# A minibinder interface on a mussel HEPN domain protein

An arginine in a short loop between helices marks this site on the DZIP3-like HEPN domain-containing protein of Mytilus. Further basic residues lie nearby, and a long C-terminal helix offers a stripe of leucine and valine edged with charges. All structures and binding outcomes described here are computed, and none is measured.

Target sequence, possibly one domain of the full protein: MASSSSSVVLGSCLTNYARIGHAVQQLFPDILQELITIKEPPHRLSHEVKTNKNLSKILRSDELLLINDVVPKGYANFDIPLIYKLIRNLNLVPPPTQGWSHSTAPCLAEIKPGDDLERIRRFRNKTLHRGNAQVTDTELSQIFTQFKDIAGRLETYMGKQTGEFVDKFKDLETCCMDEDTRTMYIERLDRLKKNDEDCKKRLSVLEEDVDALKEES

Starting binder, 63 residues: MDDRSIQDLFERAARLLERRAERQGDDDDLRRFARSIRREAYGVDPYDSEEILRRIIRKLRET

Predicted structure:
Amino acid sequence: MASSSSSVVLGSCLTNYARIGHAVQQLFPDILQELITIKEPPHRLSHEVKTNKNLSKILRSDELLLINDVVPKGYANFDIPLIYKLIRNLNLVPPPTQGWSHSTAPCLAEIKPGDDLERIRRFRNKTLHRGNAQVTDTELSQIFTQFKDIAGRLETYMGKQTGEFVDKFKDLETCCMDEDTRTMYIERLDRLKKNDEDCKKRLSVLEEDVDALKEES
Amino acid sequence: MDDRSIQDLFERAARLLERRAERQGDDDDLRRFARSIRREAYGVDPYDSEEILRRIIRKLRET
Repeated sequence: MASSSSSVVLGSCLTNYARIGHAVQQLFPDILQELITIKEPPHRLSHEVKTNKNLSKILRSDELLLINDVVPKGYANFDIPLIYKLIRNLNLVPPPTQGWSHSTAPCLAEIKPGDDLERIRRFRNKTLHRGNAQVTDTELSQIFTQFKDIAGRLETYMGKQTGEFVDKFKDLETCCMDEDTRTMYIERLDRLKKNDEDCKKRLSVLEEDVDALKEES
Repeated sequence: MDDRSIQDLFERAARLLERRAERQGDDDDLRRFARSIRREAYGVDPYDSEEILRRIIRKLRET
């Protein structure tokens, strides 16, 4: 039984890591997809994107393919980074109190919709940069308190029934999770982390190109 | 590479675009691109940062 206790604690930490992964990869994207659906109906998106000079410079080719399909498919396959760029550049919600992409995270009192989008984006990035899969119950509780606060403000902002978003986070925080589901969420998260790390390595190589171009000037 | 380092890299790239715009008779598209880079925090998503930076580098090499 003592060995069982140690195994249960370790398994609990991995399950907690999977809960955070699911929140980042499913629950928050679901919320943002509903938000952008309300604020930018799919039939309007293509025109708004084509006429926005900043979006034309920053949208990737794969993102443009998703946008081209938005009328038949809606926003179902849009991820957090894409929705963030669209909301920011199309001014679809009240902006963060300190502005978009400020150097520090929103303070607790800063609760505009844009502040919560900043919190969601930053938490996704923090999860991807996390060095280990050991999420204690104390850490999980702290994180999910923040998730429920964000979800609650967004459900109120969007005119949803009380608990429509928040209850999904409450359920996720305490649900029993079988091993296959846990493994799936962790493997998806690890794939995103690997892609993120690879991208950052390529950015470091591109920095050398920028420095070389400076020398050629 | 962290967010601050990415922002610094974009600032350096924006300065190169501005110098190229000056050499090309104050090219308005290059100046607007540089201004956009300076004002927008493109460095928050690595995939966005990589794509945008590759576009900047390509543009600088073509001109």

Each variant is made from the running best and compared with it. Mutations always refer to the binder.

## Helix 2 and the start of helix 3

In a word, the prediction for F33K is worse. In helix 2, Phe33 rests against target Lys57, whereas Lys33 lies by target Leu206 and forms a salt bridge with Asp209. The binder docks differently, so the new bridge accompanies a rearranged interface and is no simple addition. The starting design remains the running best.

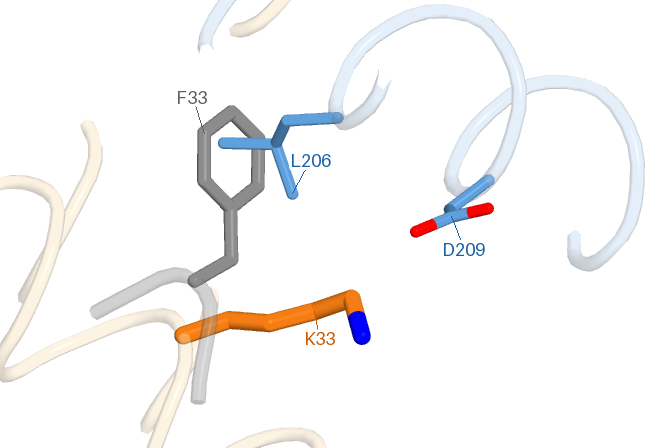
F33K near target Leu206 and Asp209, with the old binder laid onto the new pose; in close-ups the old side chain is gray, the new one orange and target residues blue. Here and below, any dashes link polar atoms that lie close in one sampled model; the text follows the consensus of the predictions, so the two can differ.

For the Y47E variant, the computed verdict is beneficial. Early in helix 3, Tyr47 contacts target Arg60, Asn195 and Cys199. Glu47 stays against Arg60 and Cys199, forming a salt bridge with the former and a hydrogen bond to Asn195, although it nears the like-charged Asp62. The gain could reflect these polar contacts or simply the removal of a bulky ring. Y47E is carried forward.

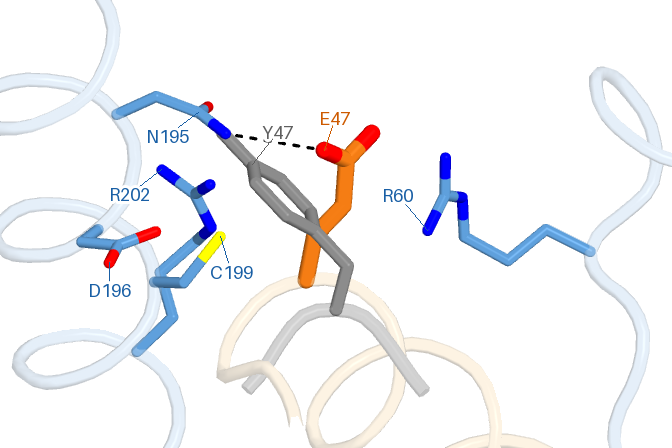
Y47E among target Arg60, Asn195 and Cys199.

## Along helix 3

Relative to the running best, I57V is predicted to disfavor complex formation. Binder Ile57 reaches Leu206, Asp209, Val210 and Leu213 on the target's C-terminal helix. Valine, a carbon shorter, retains only Asp209 and Leu213, and binder Leu53 also loses touch with Val210. The hydrophobic stripe is probably less well covered, and Ile57 stays.

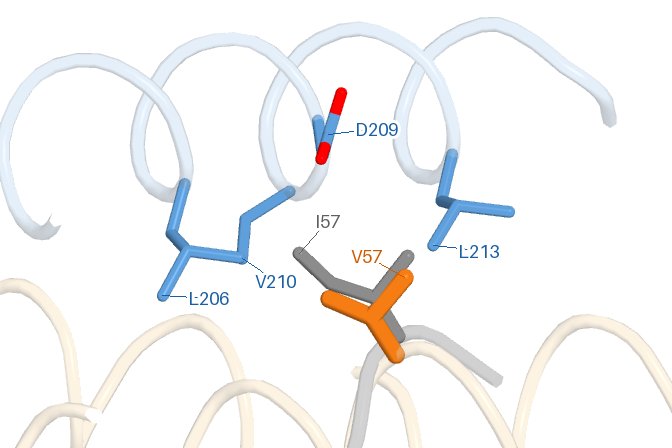
I57V facing target Leu206, Asp209, Val210 and Leu213.

The D48Q mutation severely compromises predicted affinity. Asp48, early in helix 3, forms salt bridges with target Arg60 and Lys85, while the neutral Gln48 merely leans on Lys85. Those bridges apparently outweigh any repulsion from nearby target Glu63, and the aspartate is retained.

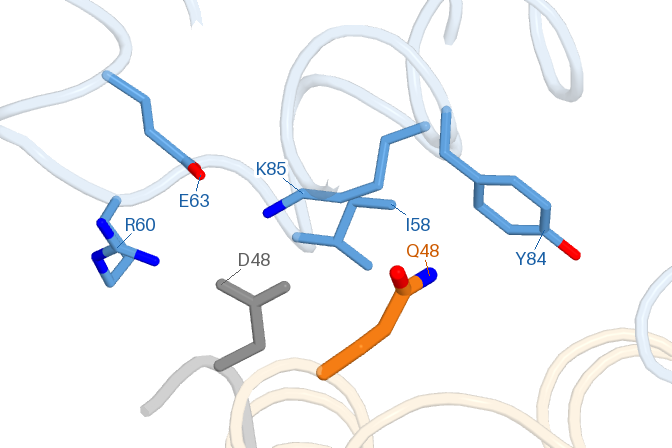
D48Q near target Arg60, Glu63 and Lys85.

The modelled effect of E50D is, in short, unfavorable. From helix 3, Glu50 pairs with target Arg202 and also touches Leu203. Asp50 preserves the salt bridge but loses Leu203, which suggests that length matters here as well as charge. Glu50 stays.

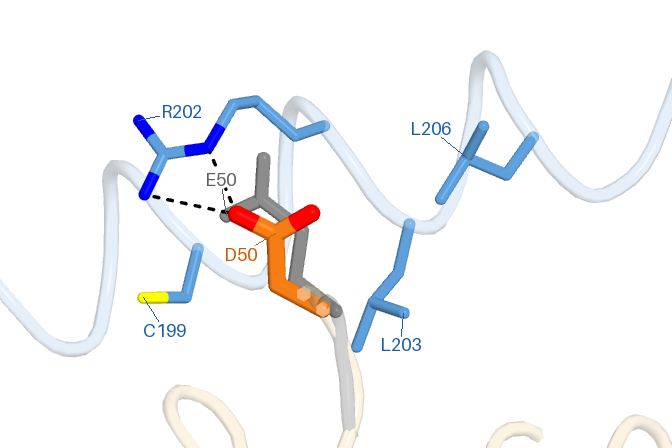
E50D beside target Arg202 and Leu203.

The L53M variant is assessed as beneficial in the prediction. Midway along helix 3, Leu53 contacts target Leu203, Leu206 and Val210. Met53 keeps the leucines but gives up Val210, and binder Met1 loses Glu207. A flexible, unbranched chain may fit the stripe more comfortably, but the contacts do not explain the gain. L53M joins the running best.

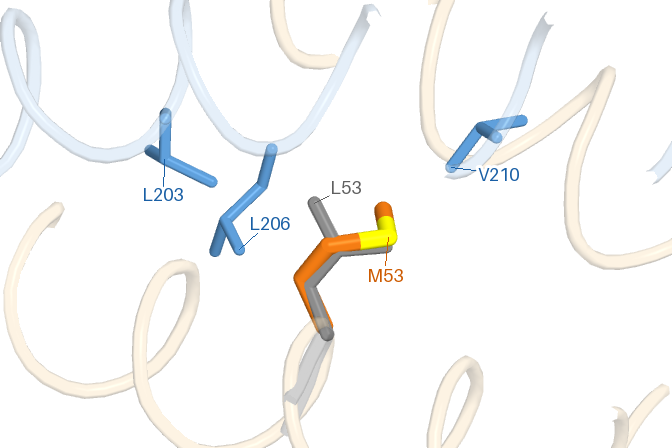
L53M against target Leu203, Leu206 and Val210.

## Around the target's arginine loop and the binder's helix ends

Compared with the running best, S36T and P46A together are expected to favor complex formation. In helix 2, Thr36 keeps the serine's hydrogen bond to target Asn54 and its contact with Lys57, and now also nestles against Asn54. At the start of helix 3, Ala46 touches target Asp196 and Lys200 as proline does. Elsewhere, binder Tyr42 gains a backbone hydrogen bond with Arg88, while binder Glu40 loses its hydrogen bond to Asn54. Neither mutation is tested alone, so the credit cannot be assigned, and both are carried forward.

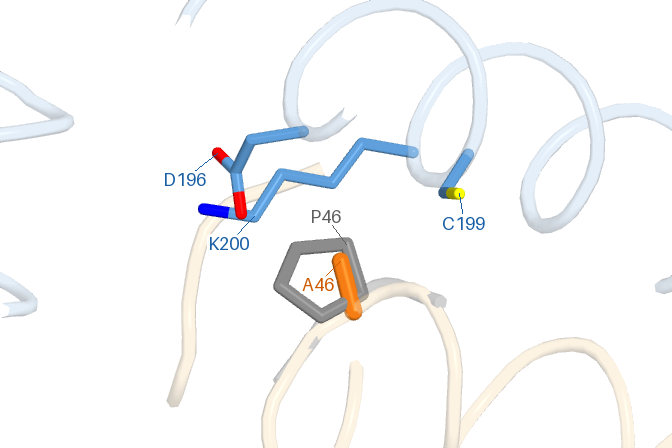
P46A near target Asp196, Cys199 and Lys200.

The E51H mutation spares predicted affinity. Glu51 in helix 3 lies against target Arg60. His51 does too, and adds contact with Leu59 and a hydrogen bond to its backbone, while binder Arg55 loses its own bond to that backbone. The exchange may simply balance out, and Glu51 is kept.

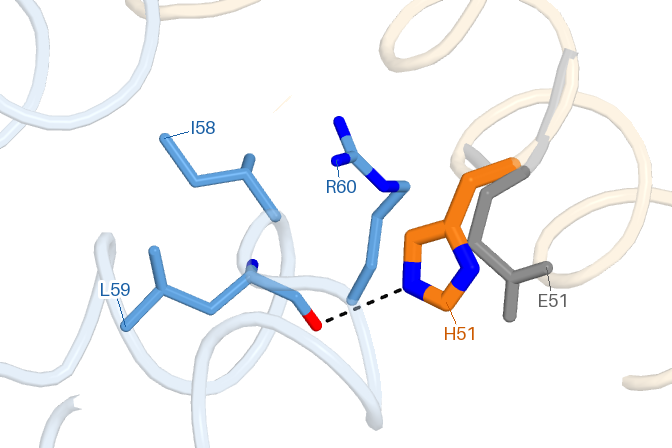
E51H beside target Leu59 and Arg60.

## Helix 1, helix 2 and the following loop

Put briefly, I6Y is predicted to be far worse. In helix 1, isoleucine and tyrosine both contact target Lys200 and Leu203. With tyrosine, however, binder Met1 loses Ser204, Asp3 loses its salt bridge with Lys200, and Ala46 loses Asp196. The larger ring plausibly pushes this end of the binder out of place, and Ile6 stays.

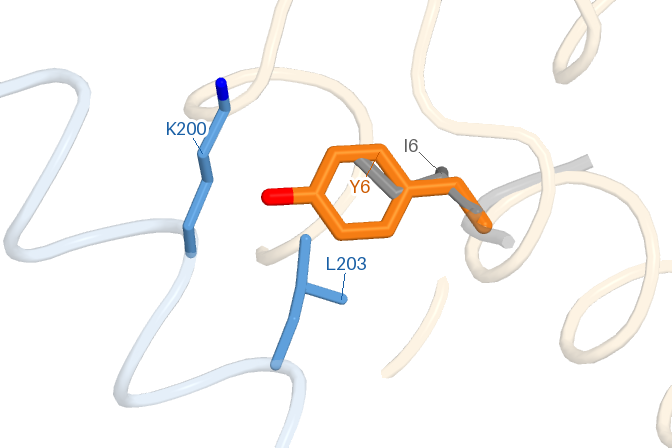
I6Y against target Lys200 and Leu203.

For the T36I variant, the computed verdict is strongly detrimental. Thr36 in helix 2 hydrogen-bonds to target Asn54 and touches Lys57. The variant yields no reliable docking, so its contacts cannot be read. Isoleucine is larger and lacks the hydroxyl shared by serine and threonine, and either difference could be responsible. Thr36 is retained.

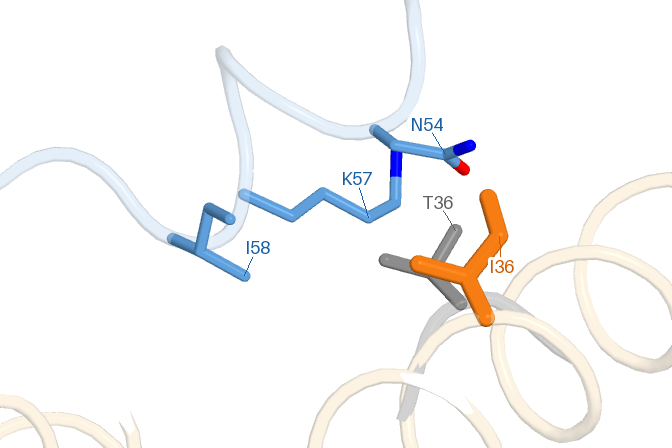
T36I near target Asn54, Lys57 and Ile58, with the variant laid onto the earlier design's pose.

Against the running best, G43L seems to leave modelled complex formation unaffected. In the loop after helix 2, Gly43 only grazes target Tyr84, Ser101 and Arg121, and Leu43 only grazes Arg121. Nearby contacts shift, but the leucine apparently finds little surface to bury. Gly43 stays.

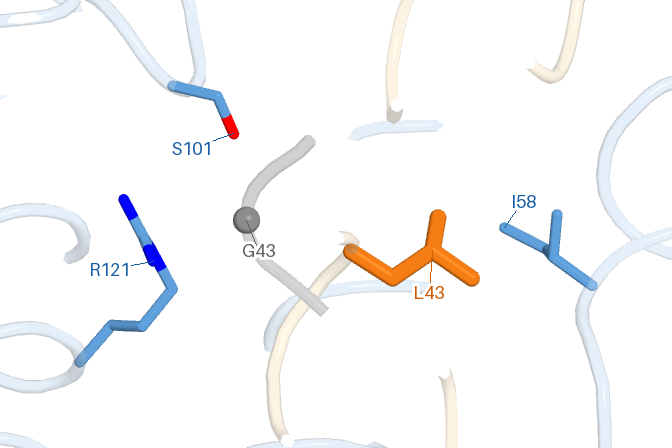
G43L near target Ser101 and Arg121.

The D3E mutation makes little difference to expected affinity. Asp3 in helix 1 forms a salt bridge with target Lys200, whereas Glu3 has no persistent partner. This bridge near the binder's terminus therefore appears dispensable. The running best is unchanged.

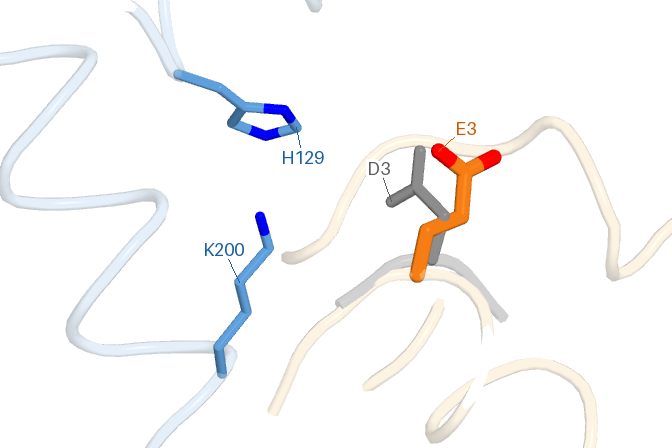
D3E with target His129 and Lys200.

## Charged positions and the rim of the interface

In short, the prediction for E50K is much worse. Glu50 in helix 3 pairs with target Arg202, and with lysine in its place the complex cannot be modelled with confidence. Reversing the charge probably turns attraction into repulsion, next to an arginine that is already close to binder Arg54. Glu50 is kept.

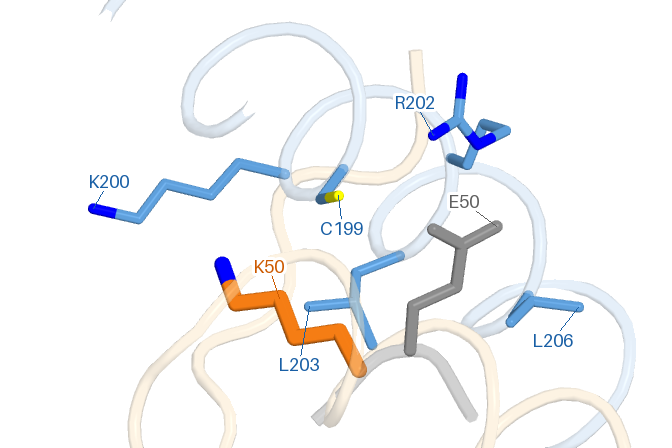
E50K near target Lys200, Arg202 and Leu203, with the variant laid onto the earlier design's pose.

The E40Q variant is judged inconsequential for predicted binding. In helix 2, both side chains contact target Asn54 and Ile58 and hydrogen-bond to Asn89. The salt bridge with Arg88 becomes a hydrogen bond, so a neutral polar group of similar shape seems sufficient. Glu40 stays.

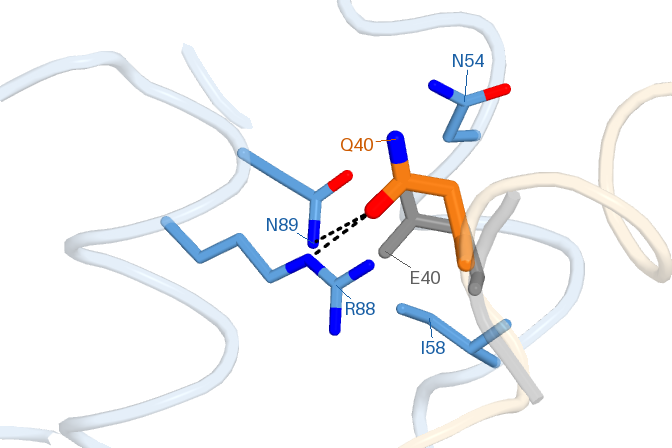
E40Q among target Asn54, Ile58, Arg88 and Asn89.

Relative to the running best, L16M is expected to leave complex formation much the same. Leu16 in helix 1 rests on target Leu213 and Lys214, and Met16 also reaches Val210. Either nonpolar chain appears adequate at this end of the stripe, and Leu16 is retained.

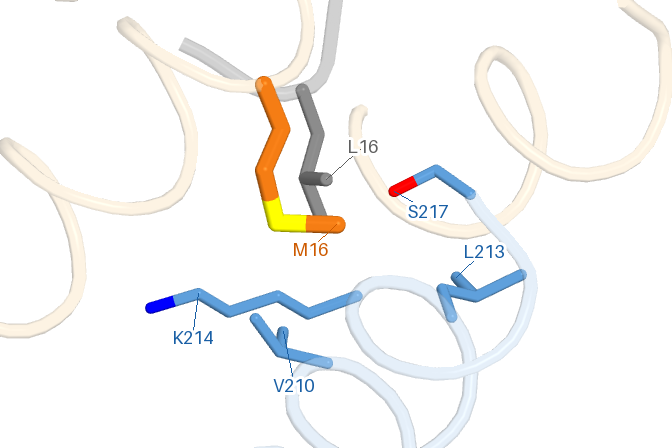
L16M against target Val210, Leu213 and Lys214.

Together, the R39E and G43L mutations sharply reduce predicted affinity. Arg39 in helix 2 hydrogen-bonds to target Asn54 and makes a backbone hydrogen bond with Arg88. Glu39 loses both and lies against Arg60 instead, while Leu43 in the loop meets target Pro81 rather than skimming Arg121 as glycine does. Because G43L alone is neutral, R39E is the likelier cause, although the two may interact. Neither is kept.

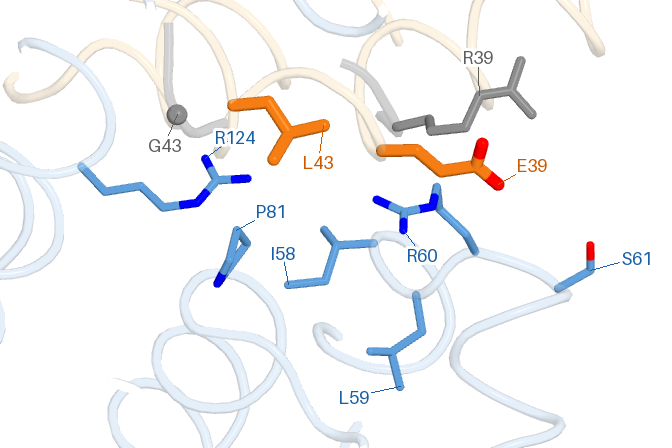
R39E and G43L near target Arg60 and Pro81, with the old binder laid onto the new pose.

The modelled effect of E47L is, in a word, neutral. Early in helix 3, Leu47 keeps contact with target Arg60 and Cys199. It gives up the glutamate's salt bridge and its hydrogen bond to Asn195, but also avoids the like charge of Asp62. Charge thus seems optional here, and the earlier gain may owe more to replacing tyrosine with something smaller. Glu47 stays.

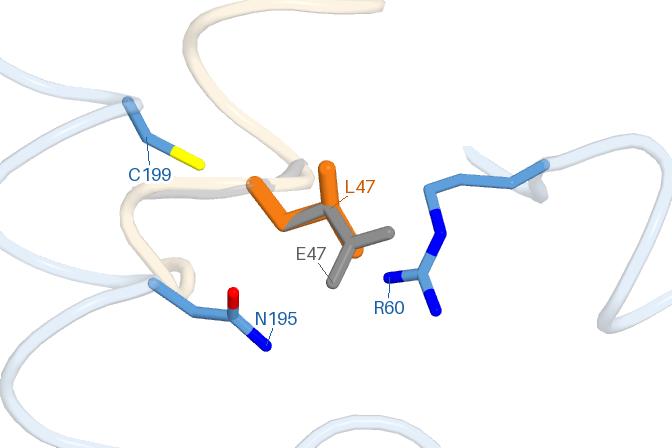
E47L among target Arg60, Asn195 and Cys199.

## The complete interface

The overall best design carries S36T, P46A, Y47E and L53M. It is predicted to bind far better than the starting design, with a confidently modelled interface.

Final sequence: MDDRSIQDLFERAARLLERRAERQGDDDDLRRFARTIRREAYGVDAEDSEEIMRRIIRKLRET

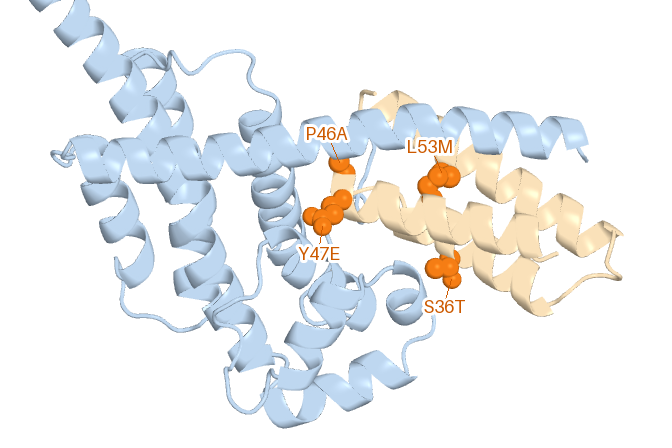
The final complex, with the target pale blue, the binder pale orange and side chains that differ from the start as orange spheres.

The predictions favor a binder whose helix 3 presents acidic side chains to the target's basic residues: aspartate at 48 for Arg60 and Lys85, and glutamate at 50 for Arg202. They also favor nonpolar cover of the target's Leu203, Leu206, Val210 and Leu213 stripe by binder Ile6, Met53 and Ile57. Helix 2 does best with a small hydroxyl side chain at 36, facing target Asn54, and with Phe33 and probably Arg39 retained. Position 47 takes glutamate or leucine, while positions 3, 16, 40, 43 and 51 each tolerate the single substitution tried.

The changes to avoid, on these predictions, are neutralizing Asp48, shortening Glu50 or reversing its charge, and trimming Ile57. Tyrosine at 6 or 47, isoleucine at 36, lysine at 33 and probably glutamate at 39 are also disfavored.